Scientist: The target is the bacterial tRNA threonylcarbamoyladenosine biosynthesis protein TsaE: MEGEYIVDLEGLKKLAKDLARELKGNEVIFLIGDLGAGKTTFTRFLVEALKPKGEVNVTSPTFAVMNVYPTEKGEVYHADLYRVKNFDFTDFEGSGILIIEWADYLKDLKPDIVVEFEHLDENRRRVRIRRTH

The starting binder is a nanobody: QVQLQESGGGLVQAGGSLRLSCAASGNVSSINAMGWYRQAPGKERELVAGINDVGIPSYADSVKGRFTISRDNAKNTVYLQMNSLKPEDTAVYYCAVAVPDPDDPGSNVDYWGQGTQVTVSS

Computed backbone of the complex, before any changes:
């Protein structure tokens, strides 16, 4: 599902569902875009599509840097590097799906998937999905 | 509303240790994150350490290896063990918690303690 998409909220949910079906459970995913561009909303839709175990509340990780969501496809580690630039992901690589917001300056971690978000207007986003391999 | 009660600050000599505690009460059924900020005179408030609801910590570079954050979810309490203290660690330390915003589930509302003074003498 590599490509460029112009979506509203329902289209974003469909993209997340489509991506969830392709995930094996160990991918590193970078989410790139400005504040309010849809990164955390996309993560919520993606986690919902991965079938959470129990009640989960997908929110921005904020100053704790990382949230953990158990799903039927394994652990989802949802990180946000906006406030803390030097987080060591060594213990999490390969242990589950790693979703990283604001990953532009990471040098030691290579993504499997990059999702780029651009705000077009109040209802629409441009979303570009690429695989690195 | 969430109320935060900090304790454990004080005066200590360089190289010494202190342990900060912060207990959260009130509407605390869902706390996504707990943590510590500090503010030295004339400086901006900066993040020191945070910890998520399953105990994964994060640290500012200036405190890595010296400070350890932990939380007790049953008591809704966060701790900061501060070892090898330096005069540069002198600041007011603020407890912080993040809870989901009921009006915007993708966002958090942050609550702050009143602060506790830590003074490290040379």
């Amino acid at each position: 599902m590599e490509g460029e998409y112009i979506v509203d909220l329902e289209g974003l949910k469909k993209l997340a569902k489509d991506l969830a079906r392709e995930l094996k459970g160990n991918e590193v995913i970078f989410l790139i875009g400005d504040l309010g561009a849809g990164k955390t909303t996309f993560t919520r839709f993606l986690v919902e599509a991965l079938k959470p175990k129990g009640e989960v509340n997908v929110t921005s990780p904020t100053f704790a840097v990382m949230n953990v969501y158990p799903t039927e496809k394994g652990e989802v580690y949802h990180a946000d590097l906006y406030r803390v630039k030097n987080f060591d992901f060594t213990d999490f690589e390969g242990s589950g799906i790693l979703i990283i917001e604001w990953a532009d300056y990471l040098k030691d971690l290579k993504p499997d998937i990059v999702v780029e978000f651009e705000h077009l207007d109040e209802n629409r986003r441009r979303v570009r999905i690429r695989r690195t391999h | 509303q969430v109320q935060l009660q900090e304790s454990g600050g004080g005066l200590v000599q360089a190289g010494g240790s202190l342990r900060l505690s912060c207990a959260a009460s009130g509407n605390v059924s869902s706390i996504n994150a707990m943590g510590w900020y500090r503010q030295a005179p004339g400086k901006e408030r900066e993040l020191v350490a945070g910890i998520n609801d399953v105990g994964i910590p994060s640290y500012a570079d200036s405190v890595k290896g010296r400070f350890t954050i932990s939380r007790d979810n049953a008591k809704n309490t966060v701790y900061l063990q501060m070892n090898s203290l330096k005069p540069e660690d002198t600041a007011v330390y603020y407890c912080a918690v993040a809870v989901p915003d009921p009006d915007d589930p993708g966002s958090n509302v942050d609550y702050w303690g009143q602060g506790t003074q830590v003074t490290v003498s040379s």

How does it sit, numbering sequentially along each chain?

Colleague: The structures and binding changes are all computed, and none is confirmed by measurement. Binder A33, Y37, L47, A96 and A98 gather around F63, on a target loop. CDR2 lies against target V65, M66, V68, F87 and F92, while CDR3 hydrogen-bonds to the backbone of target S60, and framework D61 and K64 to target N86.

Scientist: Suppose the binder has M to N at position 34, N to R at 52 and G to R at 106. Would it bind more poorly?

Colleague: Binder M34 grazes target F63, while N52 and G106 hydrogen-bond to the target backbone at M66 and S60, respectively. Yes, predicted binding is much poorer. No reliable pose emerges. Arginines may crowd those close backbone contacts, but no edit can be singled out.

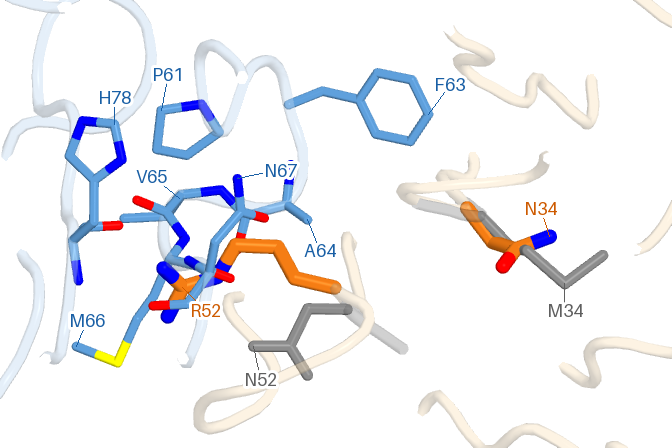
N to R at 52 and M to N at 34 are overlaid on the earlier pose, with old side chains gray, new ones orange and target residues, including F63 and M66, blue. Only one of the repeated predictions is pictured each time, with dashes for its possible hydrogen bonds; a bond that most other predictions lack is treated as absent in the text.

Scientist: Summarise what N to G at position 108 does to binding.

Colleague: Binder N108 hydrogen-bonds to the backbone of target S60. Predicted binding is reduced, with no dependable pose. Glycine has no side chain to make that bond and may also loosen CDR3.

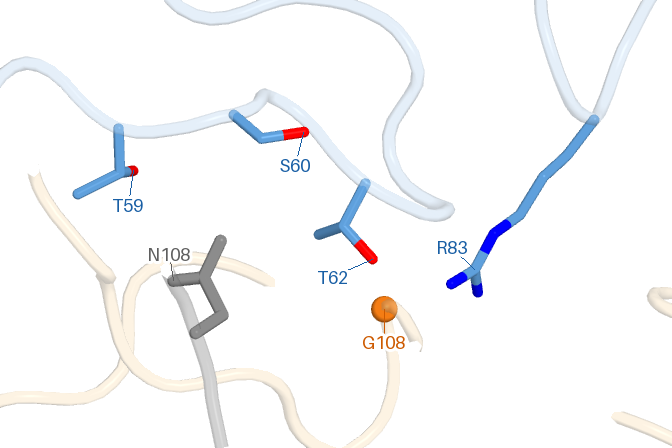
N to G at 108 is overlaid on the earlier pose near target T59, S60 and T62.

Scientist: Would A to M at position 33 with P to I at 57 be preferred?

Colleague: Binder A33 rests against target F63 and A64, and binder P57 brushes target F87. No, the starting design is predicted to bind better. The variant's placement is uncertain, though methionine may be too long for the space.

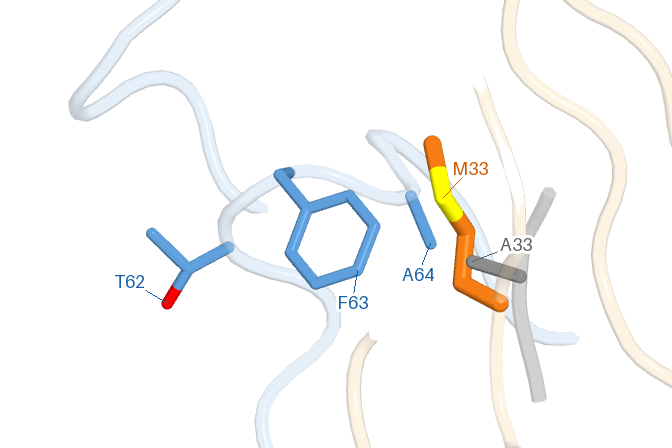
A to M at 33 appears beside target T62, F63 and A64.

Scientist: Suppose we have S to F at position 58 and V to M at 97. Is binding poorer?

Colleague: Binder S58 meets target V65 and F87, and binder V97 skims target F63. Yes, it is predicted to be poorer, so the start remains the working design. Without a trustworthy pose, crowding by the larger side chains is only a guess.

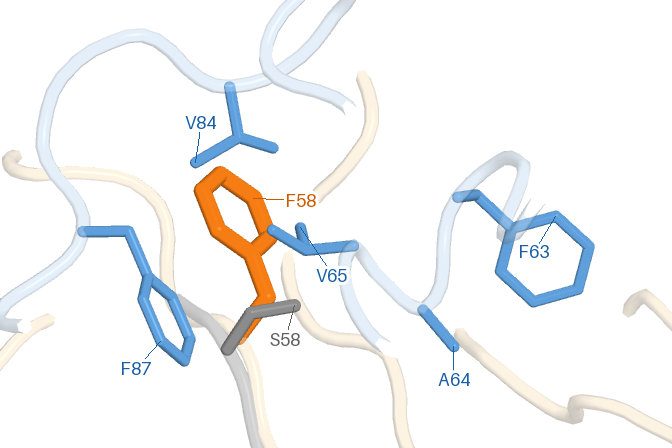
S to F at 58 is overlaid on the earlier pose near target V65 and F87.

Scientist: Sum up N to K at position 32, P to E at 105 and D to E at 110.

Colleague: Binder N32 hydrogen-bonds to target T59, P105 has no lasting contact, and D110 just reaches target T62, F63 and R83. Predicted binding is greatly enhanced, and this becomes the working design. Binder E105 forms a salt bridge with target R44, while E110 forms one with target R83 and leans on F63. Binder K32 bonds to the backbone of target N57. Binder N108 gains a bond to target T59 and contact with T62, though A33 loses target A64. Glutamate's charge and reach plausibly suit the arginines, but the edits share the credit.

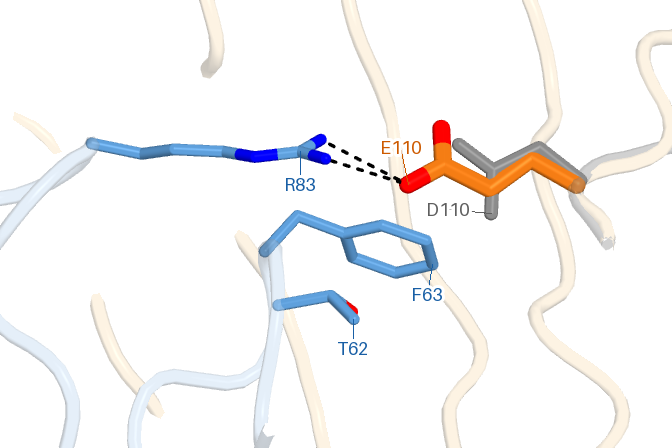
D to E at 110 appears with target T62, F63 and R83.

Scientist: Would I to L at position 56 with P to V at 57 beat that design?

Colleague: Binder I56 sits against target F92, and P57 lightly touches target F87. No, the working design is predicted to bind far better. The variant has no convincing pose; altered branching or the loss of proline's rigidity might unsettle CDR2.

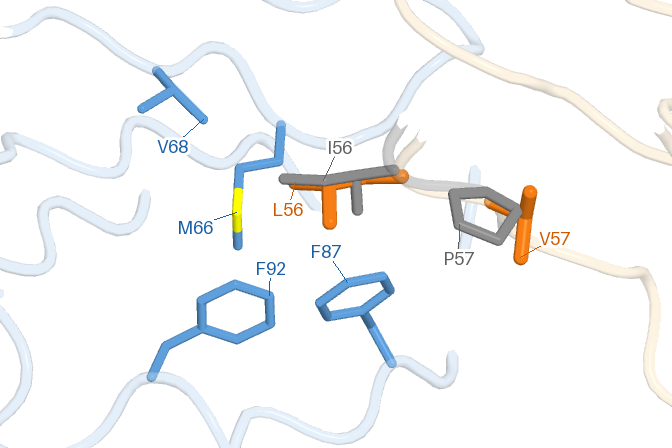
I to L at 56 and P to V at 57 appear near target F87 and F92.

Scientist: Suppose the edit is Y to S at position 59. Would binding suffer?

Colleague: Binder Y59 only grazes target V84. No, predicted binding is about as good as before, and the edit is not kept. Serine grazes the same residue, suggesting the ring adds little.

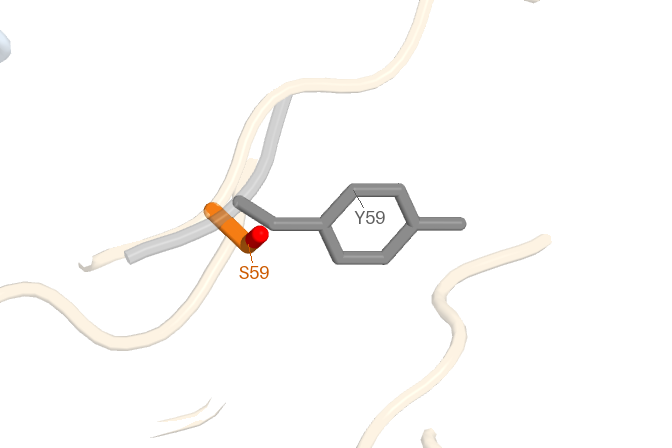
Y to S at 59 appears with no target residue close enough to draw.

Scientist: What follows from G to S at position 106, S to T at 107 and N to L at 108?

Colleague: Binder G106 and N108 bond to the backbone of target S60. N108 also engages target T59 and T62, and binder S107 brushes that T59. Predicted binding is greatly reduced, with the pose unresolved. Leucine cannot make asparagine's side-chain hydrogen bonds, and replacing glycine may distort the backbone pairing.

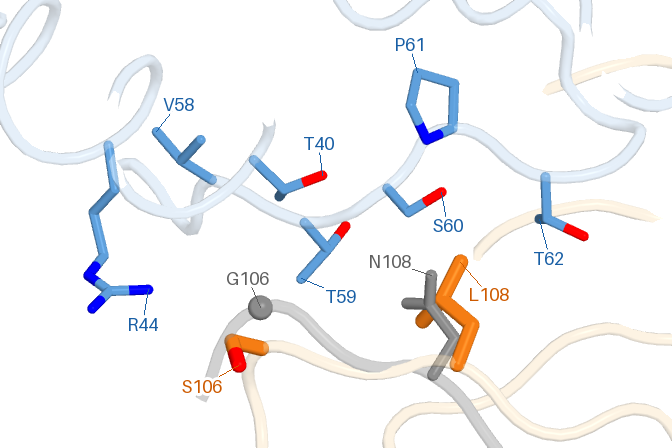
N to L at 108 and G to S at 106 appear near target T59, S60 and T62.

Scientist: Would A to F at position 96 with S to T at 107 be preferred?

Colleague: Binder A96 lies against target F63, and S107 skims target T59. No, the working design is expected to bind far better. There is no reliable pose. A new ring could take the space target F63 needs, though the threonine may contribute.

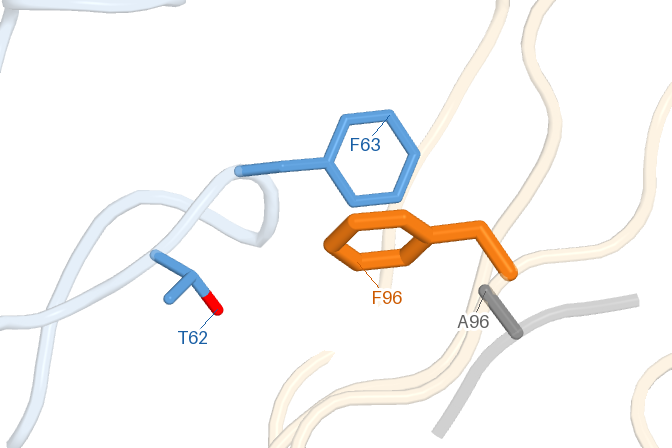
A to F at 96 appears beside target T62 and F63.

Scientist: Suppose I to M at position 56 comes alone. Is that a poorer binder?

Colleague: Binder I56 contacts target F92. Yes, a much poorer one in the prediction. Methionine touches both target V68 and F92, while binder N108 loses target T62. These contacts hardly explain so large a drop; perhaps isoleucine's stiffer, branched shape matters.

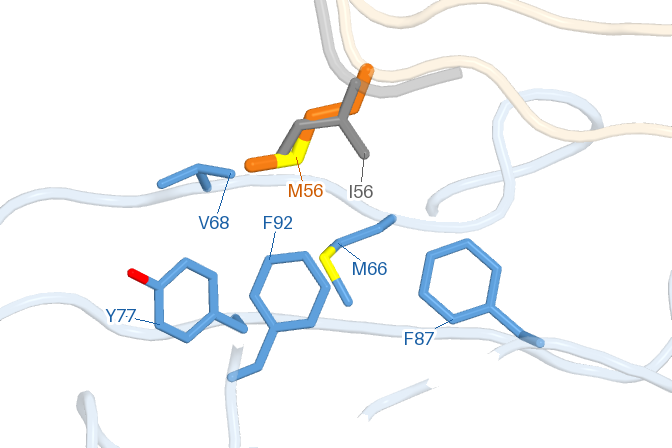
I to M at 56 appears with target V68 and F92.

Scientist: Summarise the effect of S to G at position 30 with S to N at 58.

Colleague: Binder S30 has no stable contact, and S58 meets target V65 and F87. Predicted binding is enhanced, and both edits are kept. Binder N58 retains those contacts, touches target A64 and hydrogen-bonds to the backbone of target F63. Binder A98 shifts from target F63 to T62, and Y37 loses a bond to target R83. Binder G30 makes no lasting contact, so the new amide is the likelier cause, though this round does not isolate it.

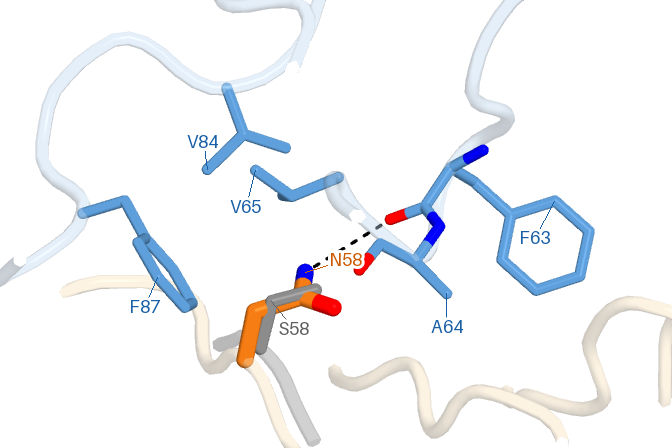
S to N at 58 appears among target F63, A64, V65 and F87.

Scientist: Would N to S at position 58 with E to P at 105 be favored?

Colleague: Binder N58 bonds to the backbone of target F63, and E105 pairs with target R44. No, the working design is predicted to bind better. Both interactions vanish, as does the bond from binder K32 to target N57. Those losses probably outweigh binder A98 regaining target F63.

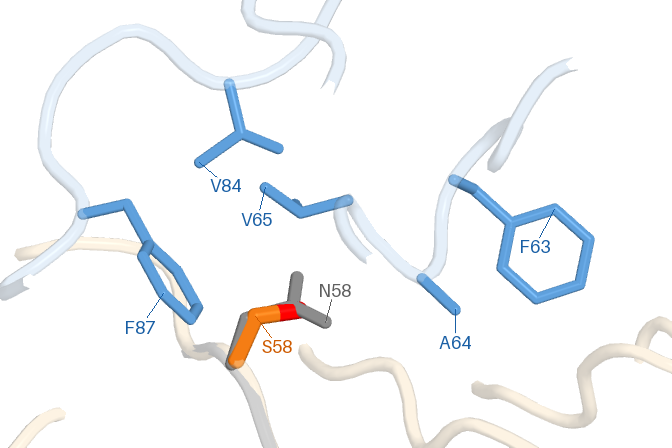
N to S at 58 appears among target F63, A64, V65 and F87.

Scientist: Suppose we have P to S at position 57 and E to G at 105. Does binding weaken?

Colleague: Binder P57 brushes target F87, and E105 has its salt bridge to target R44. Yes, modelled binding is weaker. Serine still brushes F87, but glycine scarcely reaches R44. Again binder K32 loses its bond and A98 regains target F63. Both rounds that remove the glutamate suggest its charge matters, though neither changes it alone.

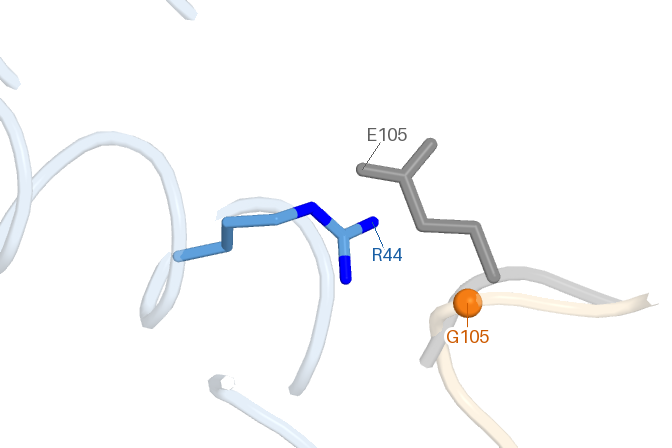
E to G at 105 appears beside target R44.

Scientist: What is the consequence of A to P at position 96?

Colleague: Binder A96 touches target F63. Predicted binding is enhanced, and proline joins the working design. It keeps that contact, and binder A98 moves from target T62 back to F63. Binder N58 trades packing against target A64 for a bond to its backbone. Proline's compact ring may firm up the pocket.

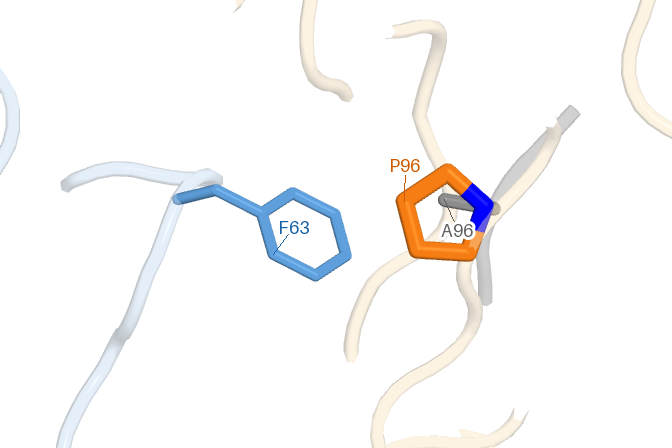
A to P at 96 appears against target F63.

Scientist: Would G to D at position 35 with S to L at 107 be preferred?

Colleague: Binder G35 grazes target F63, and S107 grazes target T59. No, the working design is predicted to bind far better. The pose is uncertain. Aspartate might bury a charge beside the aromatic ring, but leucine's part cannot be separated.

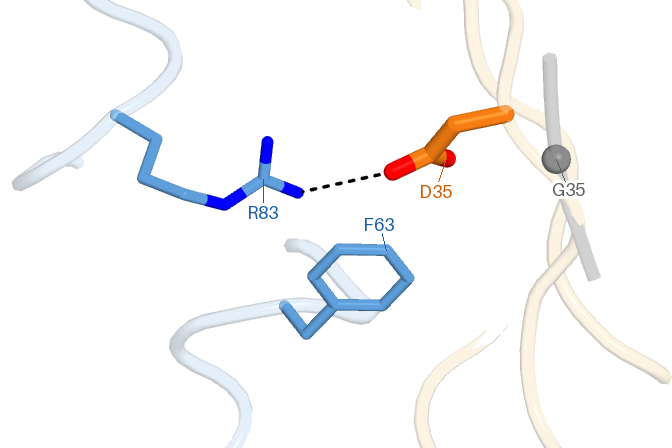
G to D at 35 appears near target F63 and R83.

Scientist: Which design is best overall?

Colleague: The one carrying G30, K32, N58, P96, E105 and E110, with a confidently modelled interface and far better predicted binding than the start: QVQLQESGGGLVQAGGSLRLSCAASGNVSGIKAMGWYRQAPGKERELVAGINDVGIPNYADSVKGRFTISRDNAKNTVYLQMNSLKPEDTAVYYCPVAVPDPDDEGSNVEYWGQGTQVTVSS

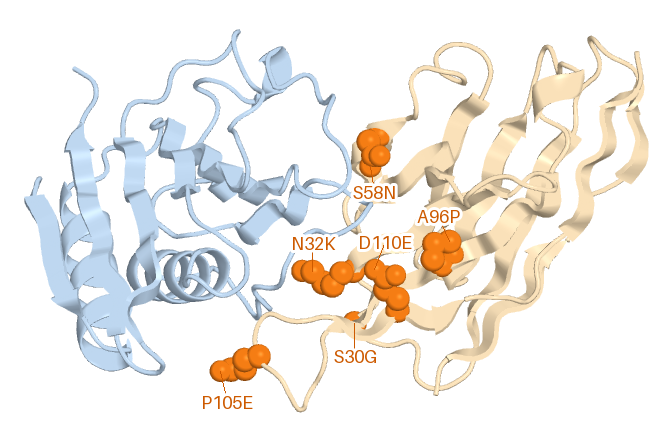
The final complex shows the target pale blue and the binder pale orange, with side chains that differ from the start as orange spheres.

Scientist: So what does this target want from a binder?

Colleague: The predictions favor a pocket for target F63, lined by binder Y37 and the compact A33, P96 and A98. Around it, they favor glutamates at binder 105 and 110 facing target R44 and R83, and isoleucine at 56 against target F92. They also favor hydrogen bonds to the target backbone from binder K32, G106 and the asparagines at 52, 58 and 108.

Single edits argue against methionine at binder 56 and glycine at 108. Combined edits suggest, less firmly, avoiding bulk at 33, 52, 58, 96 and 106, charge at 35, and loss of the glutamate at 105.